The target is an outer membrane beta-barrel protein from Vibrio, possibly just one domain of it. The site spans several strands and neighbouring loops, where aromatic and aliphatic side chains lie beside polar ones.

Target sequence: MRILLIIFGVLFSSLCSARMDSHHQFHIGFERSRVDKNGAEGQRKLEDIEEPTPIPFPTLIGYSYFPNVFWGMEAKYSLAYDHILDGNTKSKVTLNSFHLGLVVRQPWLWLLPYAKLGGTYYEGEENISTDGVFISQDKFHGVRPYAGVGASVYIPIFNSGHELELGAEYSYQQFGHGYSISSIKTYISYHFF

Starting minibinder, 63 residues: DFEDYLEINRLLAQLLLDPNAPDADEKFARAVELYEKVGGTGHFARQMIAANMNEYLRRRAAA

Predicted complex (target, then binder):
Amino acid sequence: MRILLIIFGVLFSSLCSARMDSHHQFHIGFERSRVDKNGAEGQRKLEDIEEPTPIPFPTLIGYSYFPNVFWGMEAKYSLAYDHILDGNTKSKVTLNSFHLGLVVRQPWLWLLPYAKLGGTYYEGEENISTDGVFISQDKFHGVRPYAGVGASVYIPIFNSGHELELGAEYSYQQFGHGYSISSIKTYISYHFF
Amino acid sequence: DFEDYLEINRLLAQLLLDPNAPDADEKFARAVELYEKVGGTGHFARQMIAANMNEYLRRRAAA
């Protein structure tokens, strides 16, 4: 009871003293990822590279709350996949991730350079096949920190009360079984009230 | 309007690059005039403009 009252009091005081407008944002975008195992780049050969299956919807969706332009919180879902070739053996890795984090931004004219740090809840699957024959499947999950840096271009839409950002981000995350992922993300953010 | 928003950012870029230019006071006064006129721009746009104006004033004071 006492701890809840303290937390509520702090949150209420922040809302009352922060007369700056608050913003909700929806994010939608795509990411291009590279999965590495044991800190080494996956084995890829140009003649062995398969074209990715088209994804019919975005690989990144999310929500953010920015009480002001300088900092906010995000909740994002992302999907990443890659494959690794080792001779006749193919390892296909799929990763579903839930991100919760803080974003800090520093306005520079039209640009919003930013950094983020948070936690990721991930669920992954590795499928191994040899000569096109399924061999095994391994599933894994966990919680790991994530970090990212990026920038967005702020585009006010006059006379509408709606605003857009176009952004690009680099992020890095480690997860179990010696895997890590680095990603370049491109996205659109829509601001509302 | 959007053209005024672009002009504010152009003036502020010039001011940040050379805060002690002979015409800096004139540029800043023009930027303030445009900022007051551009009411109705989204609130983050106003926060961003204000942040850039404050950075100029900080650089000007440090010189």
């Amino acid at each position: 009871m006492r701890i809840l009252l303290i937390i509520f009091g702090v949150l209420f005081s922040s809302l009352c003293s922060a007369r700056m407008d608050s913003h909700h944002q929806f994010h939608i975008g795509f990411e291009r990822s590279r999965v590495d195992k044991n800190g080494a780049e996956g084995q890829r050969k140009l003649e062995d590279i398969e074209e990715p299956t088209p994804i019919p919807f975005p690989t990144l969706i999310g929500y953010s709350y920015f009480p002001n332009v300088f900092w906010g919180m995000e909740a994002k879902y992302s999907l990443a996949y890659d494959h690794i070739l080792d001779g006749n053996t193919k390892s296909k890795v799929t990763l579903n991730s839930f991100h919760l984090g803080l974003v800090v931004r520093q306005p520079w004219l039209w640009l919003l350079p930013y950094a983020k740090l948070g936690g990721t809840y991930y669920e992954g699957e590795e499928n191994i096949s040899t000569d096109g024959v399924f061999i095994s499947q391994d599933k894994f999950h966990g919680v790991r920190p994530y970090a990212g840096v990026g920038a967005s271009v702020y585009i006010p839409i006059f006379n509408s009360g709606h605003e857009l950002e176009l952004g690009a981000e680099y992020s890095y995350q480690q997860f179990g079984h010696g895997y890590s992922i680095s990603s370049i993300k491109t996205y659109i953010s829509y601001h509302f009230f | 309007d959007f053209e005024d928003y672009l002009e504010i950012n152009r003036l502020l870029a010039q001011l940040l690059l050379d805060p002690n230019a002979p015409d800096a006071d004139e540029k800043f006064a023009r930027a303030v005039e445009l900022y007051e006129k551009v009411g109705g721009t989204g609130h983050f746009a106003r926060q961003m403009i204000a942040a850039n104006m404050n950075e100029y004033l900080r650089r000007r004071a440090a010189a």

All structures and binding effects here are computed predictions, not laboratory measurements. Each step makes swaps in the binder and is compared with the parent sequence, the best design so far.

Step 1. Binder Tyr5, in helix 1, rests on target Trp110 and Pro156. Is Y5F predicted to be a stronger binder than the parent sequence, or a weaker one?

Result: Neither, so the swap is dropped. Phe5 keeps these contacts and adds target Tyr154, suggesting that the ring matters more than the hydroxyl.

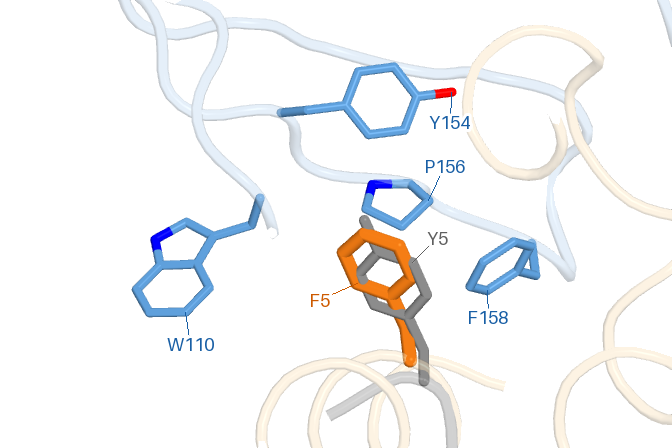
Y5F beside target Trp110, Tyr154 and Pro156, with old side chains gray, new ones orange and target residues blue. Here and below, any dashes link polar atoms that lie close in one sampled model; the text counts only contacts that most of the models share.

Step 2. In binder helix 3, Phe44 nestles among target His23, Phe66, Asn68, Val69, Tyr154 and His191, while Ala51 meets target Phe70 and Pro107. Is F44I+A51L expected to hurt binding?

Result: Yes, predicted binding suffers, and the parent stays. The variant cannot be placed reliably. Branched isoleucine may fit poorly, or leucine may crowd alanine's spot.

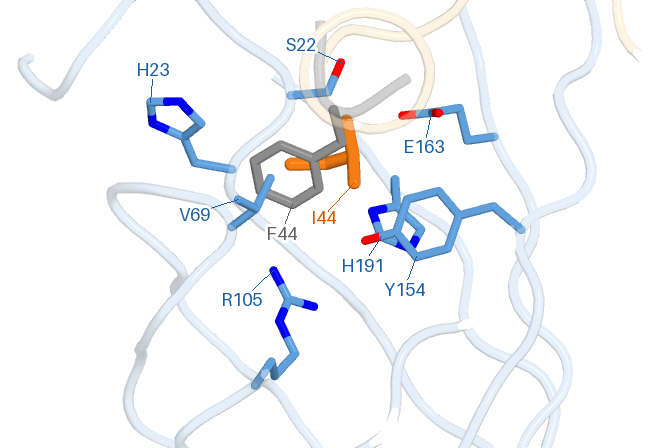
F44I near target His23, Val69, Tyr154 and His191.

Step 3. Binder Phe2 (helix 1) and Thr41 (a loop) touch target Phe158, and binder Asn9 touches target Trp110. Does F2L+N9A+T41P+F44L, which also replaces the ring at 44, strengthen modelled binding?

Result: No, it gets far weaker, and the parent stays. Without a dependable pose, contacts cannot tell us which swap is responsible.

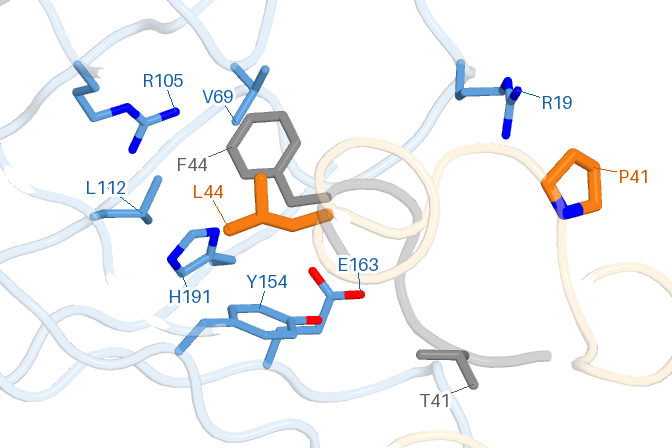
F44L and T41P near target Val69, Tyr154 and Glu163.

Step 4. Binder Asn52, in helix 3, lies against target Leu109 and hydrogen-bonds to its backbone. Is F44L+N52S, again changing Phe44 beside target Tyr154, predicted to strengthen or weaken binding?

Result: Predicted to weaken it, so both swaps are dropped. The pose is uncertain. Serine may be too short for that hydrogen bond, but its effect is not isolated.

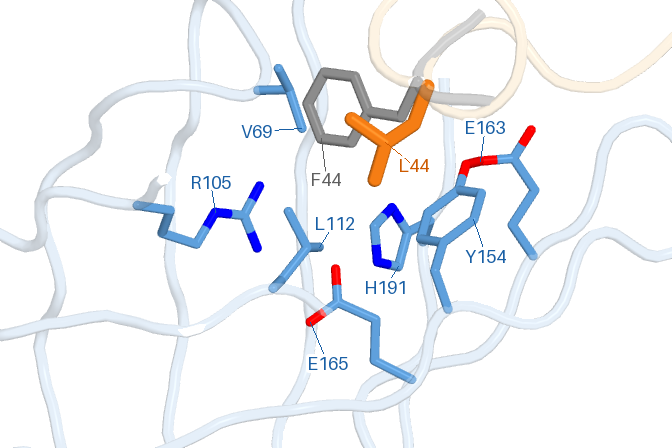
F44L, overlaid on the parent's pose, near target Val69, Tyr154 and His191.

Step 5. Binder Asp1 and Leu12 graze target Phe158 and Leu109, respectively. Binder Met48, in helix 3, sits among target Val69, Pro107, Trp110, Leu112 and Tyr154, and Asn52 bonds to target Leu109. Is D1N+L12M+M48W+N52Q a stronger or weaker binder in the prediction?

Result: A far weaker one, and it is discarded. No trustworthy pose emerges. Tryptophan may overfill the space around 48, though the other swaps could contribute.

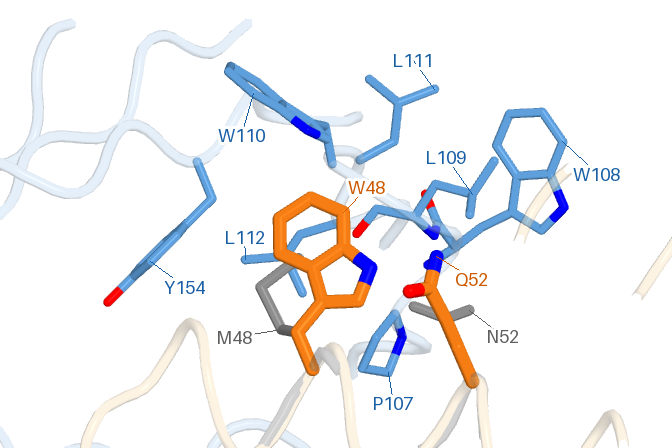
M48W and N52Q, overlaid on the parent's pose, near target Pro107, Leu109 and Trp110.

Step 6. In helix 1, binder Leu16 only brushes target Leu109, while Tyr5 leans on target Trp110 and Pro156. Should we expect Y5F+L16F to hurt binding?

Result: No, it is predicted to be essentially neutral, and the parent stays. Phe5 behaves as before, and Phe16 covers target Trp108 and Leu109. Extra contact at this edge apparently adds little.

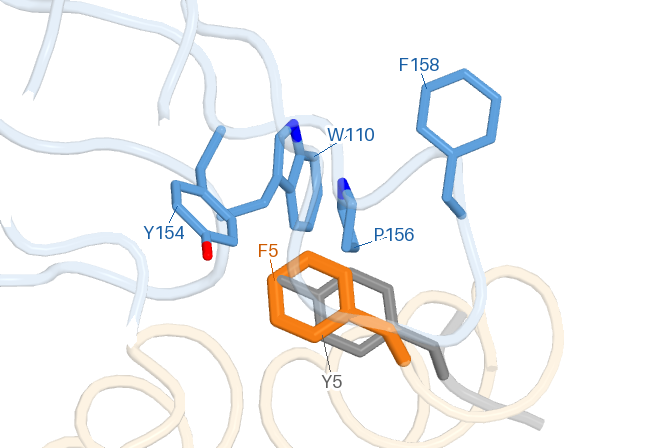
Y5F beside target Trp110, Tyr154, Pro156 and Phe158.

Step 7. Binder Phe2, near the start of helix 1, lies against target Phe158. Does F2H strengthen predicted binding?

Result: Yes, and this becomes the parent sequence. His2 still meets Phe158, so that contact does not explain the gain. A more polar ring may suit a partly exposed position.

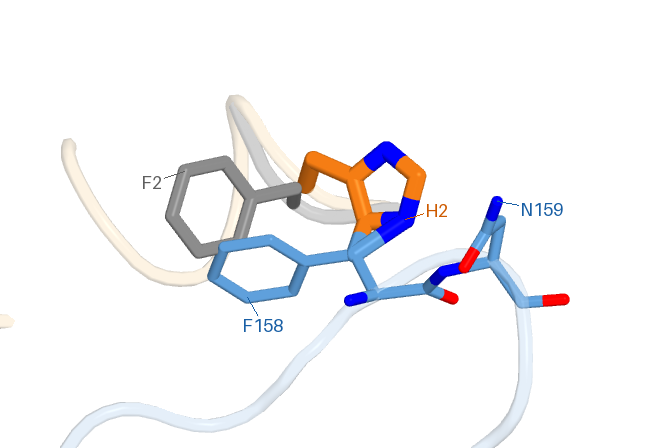
F2H near target Phe158 and Asn159, with the old binder overlaid on the new pose.

Step 8. Binder His2 touches target Phe158, whereas Asn54, in helix 3, has no lasting target contact. Is H2I+N54I predicted to strengthen or weaken binding?

Result: Predicted to weaken it, so the parent stays. Ile2 hardly reaches Phe158, and Ile54 finds no steady partner. A flat ring probably suits position 2 better, although Ile54 may share the blame.

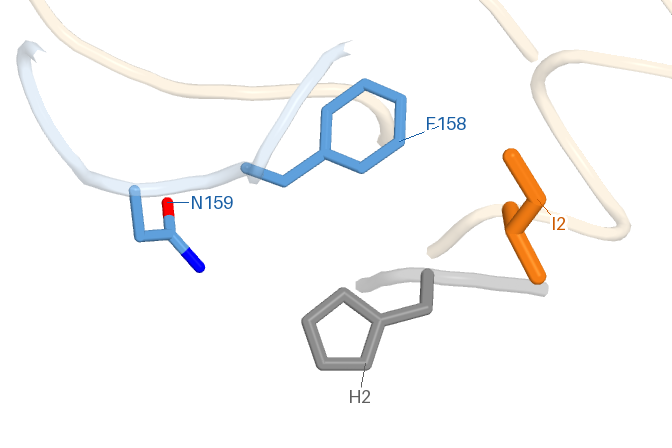
H2I near target Phe158 and Asn159.

Step 9. Binder Leu12 skims target Leu109, and loop residue Gly42 has no steady partner. Binder His43 now rests on target Glu163, while Phe44 bonds to Glu163 through its backbone and sits among target Phe66, Asn68, Val69, Tyr154 and His191. Is L12R+G42I+H43M+F44D modelled as a stronger binder or a weaker one?

Result: A far weaker one, with no reliable pose, and it is dropped. Aspartate would put a negative charge in a largely nonpolar pocket near Glu163, one plausible cause among several.

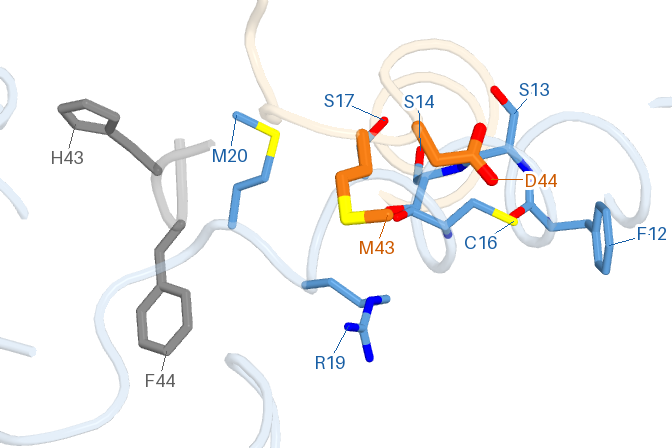
F44D and H43M, overlaid on the parent's pose, with target Ser17, Arg19 and Met20.

Step 10. In helix 3, binder Gln47 touches target Asn68 and Val69 and hydrogen-bonds to the Val69 backbone, while Asn54 lacks a regular partner. Is Q47M+N54L expected to hurt binding?

Result: Yes, predicted binding suffers badly, and the parent stays. The pose is unresolved. Methionine cannot replace the amide's hydrogen bond, but Leu54 may also matter, since both variants with a greasy residue there lose ground.

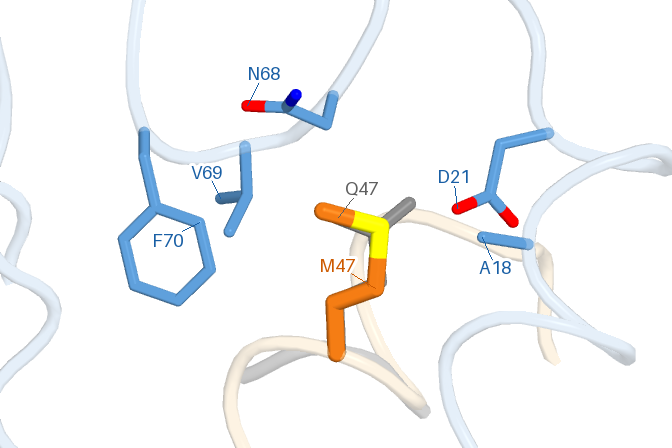
Q47M, overlaid on the parent's pose, near target Asp21, Asn68 and Val69.

Step 11. Binder Ala51 tucks against target Phe70 and Pro107. Does A51Y strengthen computed binding?

Result: No, it gets weaker, and alanine stays. Tyr51 keeps both contacts and adds a hydrogen bond to target Gln106, so contacts alone do not explain the loss. Together with step 2, this suggests limited room for bulk.

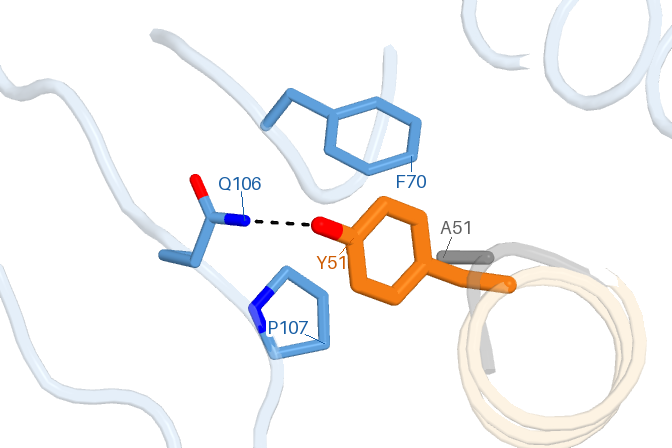
A51Y beside target Phe70, Gln106 and Pro107.

Step 12. Binder loop residue Thr41 has no steady contact in this parent. Binder Ala45, in helix 3, touches target Tyr154 and bonds to it through its own backbone. Is T41L+A45G predicted to strengthen or weaken binding?

Result: Predicted to strengthen it, and both swaps carry forward. Leu41 covers target Pro156 and Phe158, and Gly45 keeps the hydrogen bond, though binder Met48 loses target Val69. Leucine may supply nonpolar packing while glycine allows a close approach, but neither is tested alone.

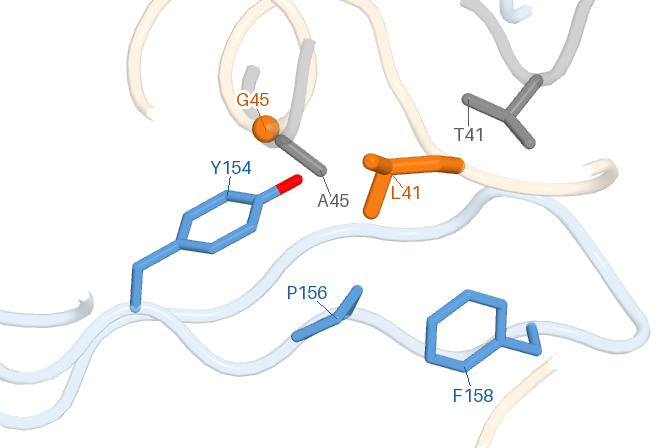
T41L and A45G near target Tyr154, Pro156 and Phe158, with the old binder overlaid on the new pose.

Step 13. Binder Asp1 grazes target Phe158, and Ala50 has no steady partner. Binder Phe44 meets target Phe66, Asn68, Val69 and His191, while Met48 meets target Pro107, Trp110, Leu112 and Tyr154. Is D1S+F44L+M48I+A50V predicted to be a stronger binder or a weaker one?

Result: A stronger one, and it becomes the parent sequence. Leu44 sits on target His23, Tyr154 and His191, and Ile48 on target Leu112 and Tyr154. Ser1 and Val50 make little or no contact. The backbones of binder Leu44 and Gly45 gain hydrogen bonds to target Glu163, and binder Gly40 pairs backbones with target Asn159. Binder Gln47 leaves target Val69 and bonds to the backbone of target Asp21.

Smaller side chains may let helix 3 settle differently, though no single swap can be credited. Leu44 also appears in steps 3 and 4, so its effect seems to depend on the surrounding sequence.

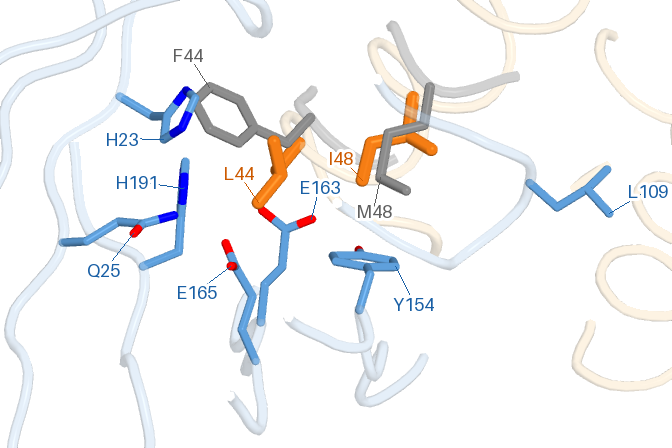
F44L and M48I near target His23, Tyr154, Glu163 and His191.

Step 14. Binder His43 touches target Asp21 and hydrogen-bonds to the target Met20 backbone, while its own backbone bonds to target Glu163. Binder Ile48 rests on target Leu112 and Tyr154. Is H43K+I48P expected to hurt binding?

Result: Yes, predicted binding suffers, and the parent stays. The binder shifts: Lys43 bonds to target His23 and the Pro67 backbone, and Pro48 moves to target Val69 and Pro107. Binder Gly40 loses its bond to target Asn159, and Leu44 leaves target His23 and Tyr154. Proline may distort helix 3, though lysine could contribute.

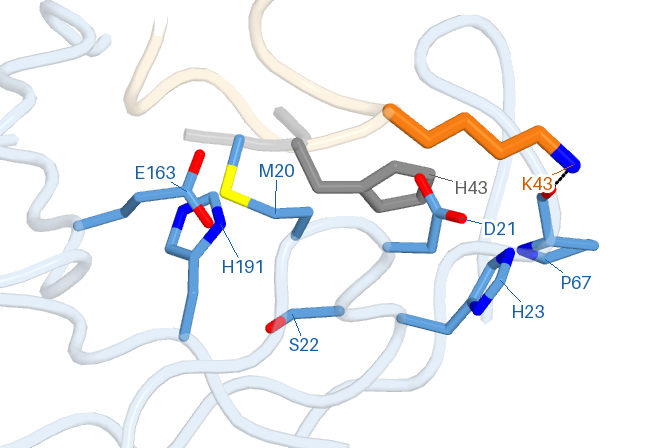
H43K near target Met20, Asp21, His23 and Pro67.

Step 15. Binder Ala13, within helix 1, touches target Leu109. Does A13P strengthen predicted binding?

Result: No, it gets weaker, and alanine stays. Pro13 still touches Leu109, and binder Leu44 gains target Glu165, but binder Gln47 loses target Asp21. Proline lacks the backbone NH a helix needs, so the disturbance may spread.

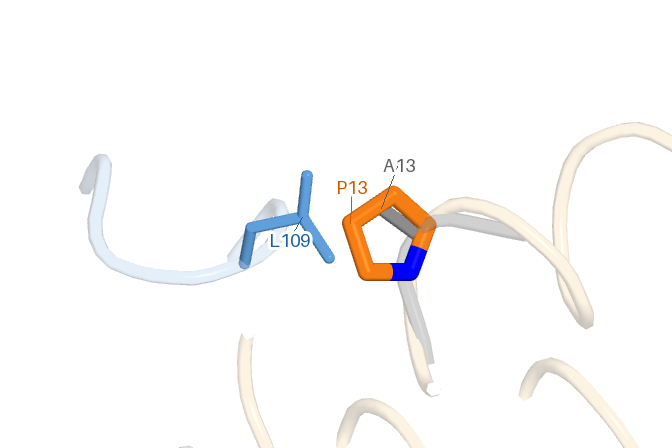
A13P beside target Leu109.

The best design comes from step 13 and carries D1S+F2H+T41L+F44L+A45G+M48I+A50V. It is predicted to bind far better than the start, with a confidently modelled interface.

Final sequence: SHEDYLEINRLLAQLLLDPNAPDADEKFARAVELYEKVGGLGHLGRQIIVANMNEYLRRRAAA

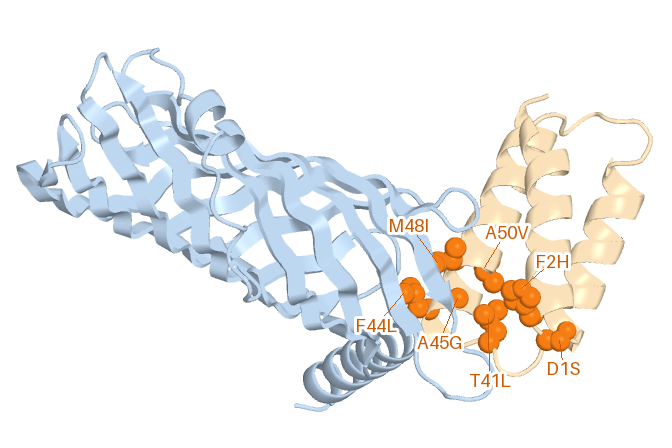
The final complex, with the target pale blue, the binder pale orange and side chains changed from the start as orange spheres.

For this target, the predictions favor medium-sized nonpolar side chains at binder positions 41, 44 and 48, covering target Pro156, Phe158, Tyr154 and Leu112. They favor rings in helix 1: histidine at 2 against target Phe158, and tyrosine or phenylalanine at 5 against target Pro156. Small residues suit binder 45, by target Tyr154, and 51, by target Phe70 and Pro107.

The favored design keeps polar binder residues His43, Gln47 and Asn52, which bond to the target backbone at Met20, Asp21 and Leu109. Its own backbone at 40 and 43 to 45 supplies hydrogen bonds to target Asn159, Glu163 and Tyr154.

The predictions argue against proline within the helices and bulk at 51. Less certainly, because these swaps come in groups, they disfavor aspartate at 44, tryptophan at 48 and greasy residues at 47 or 54.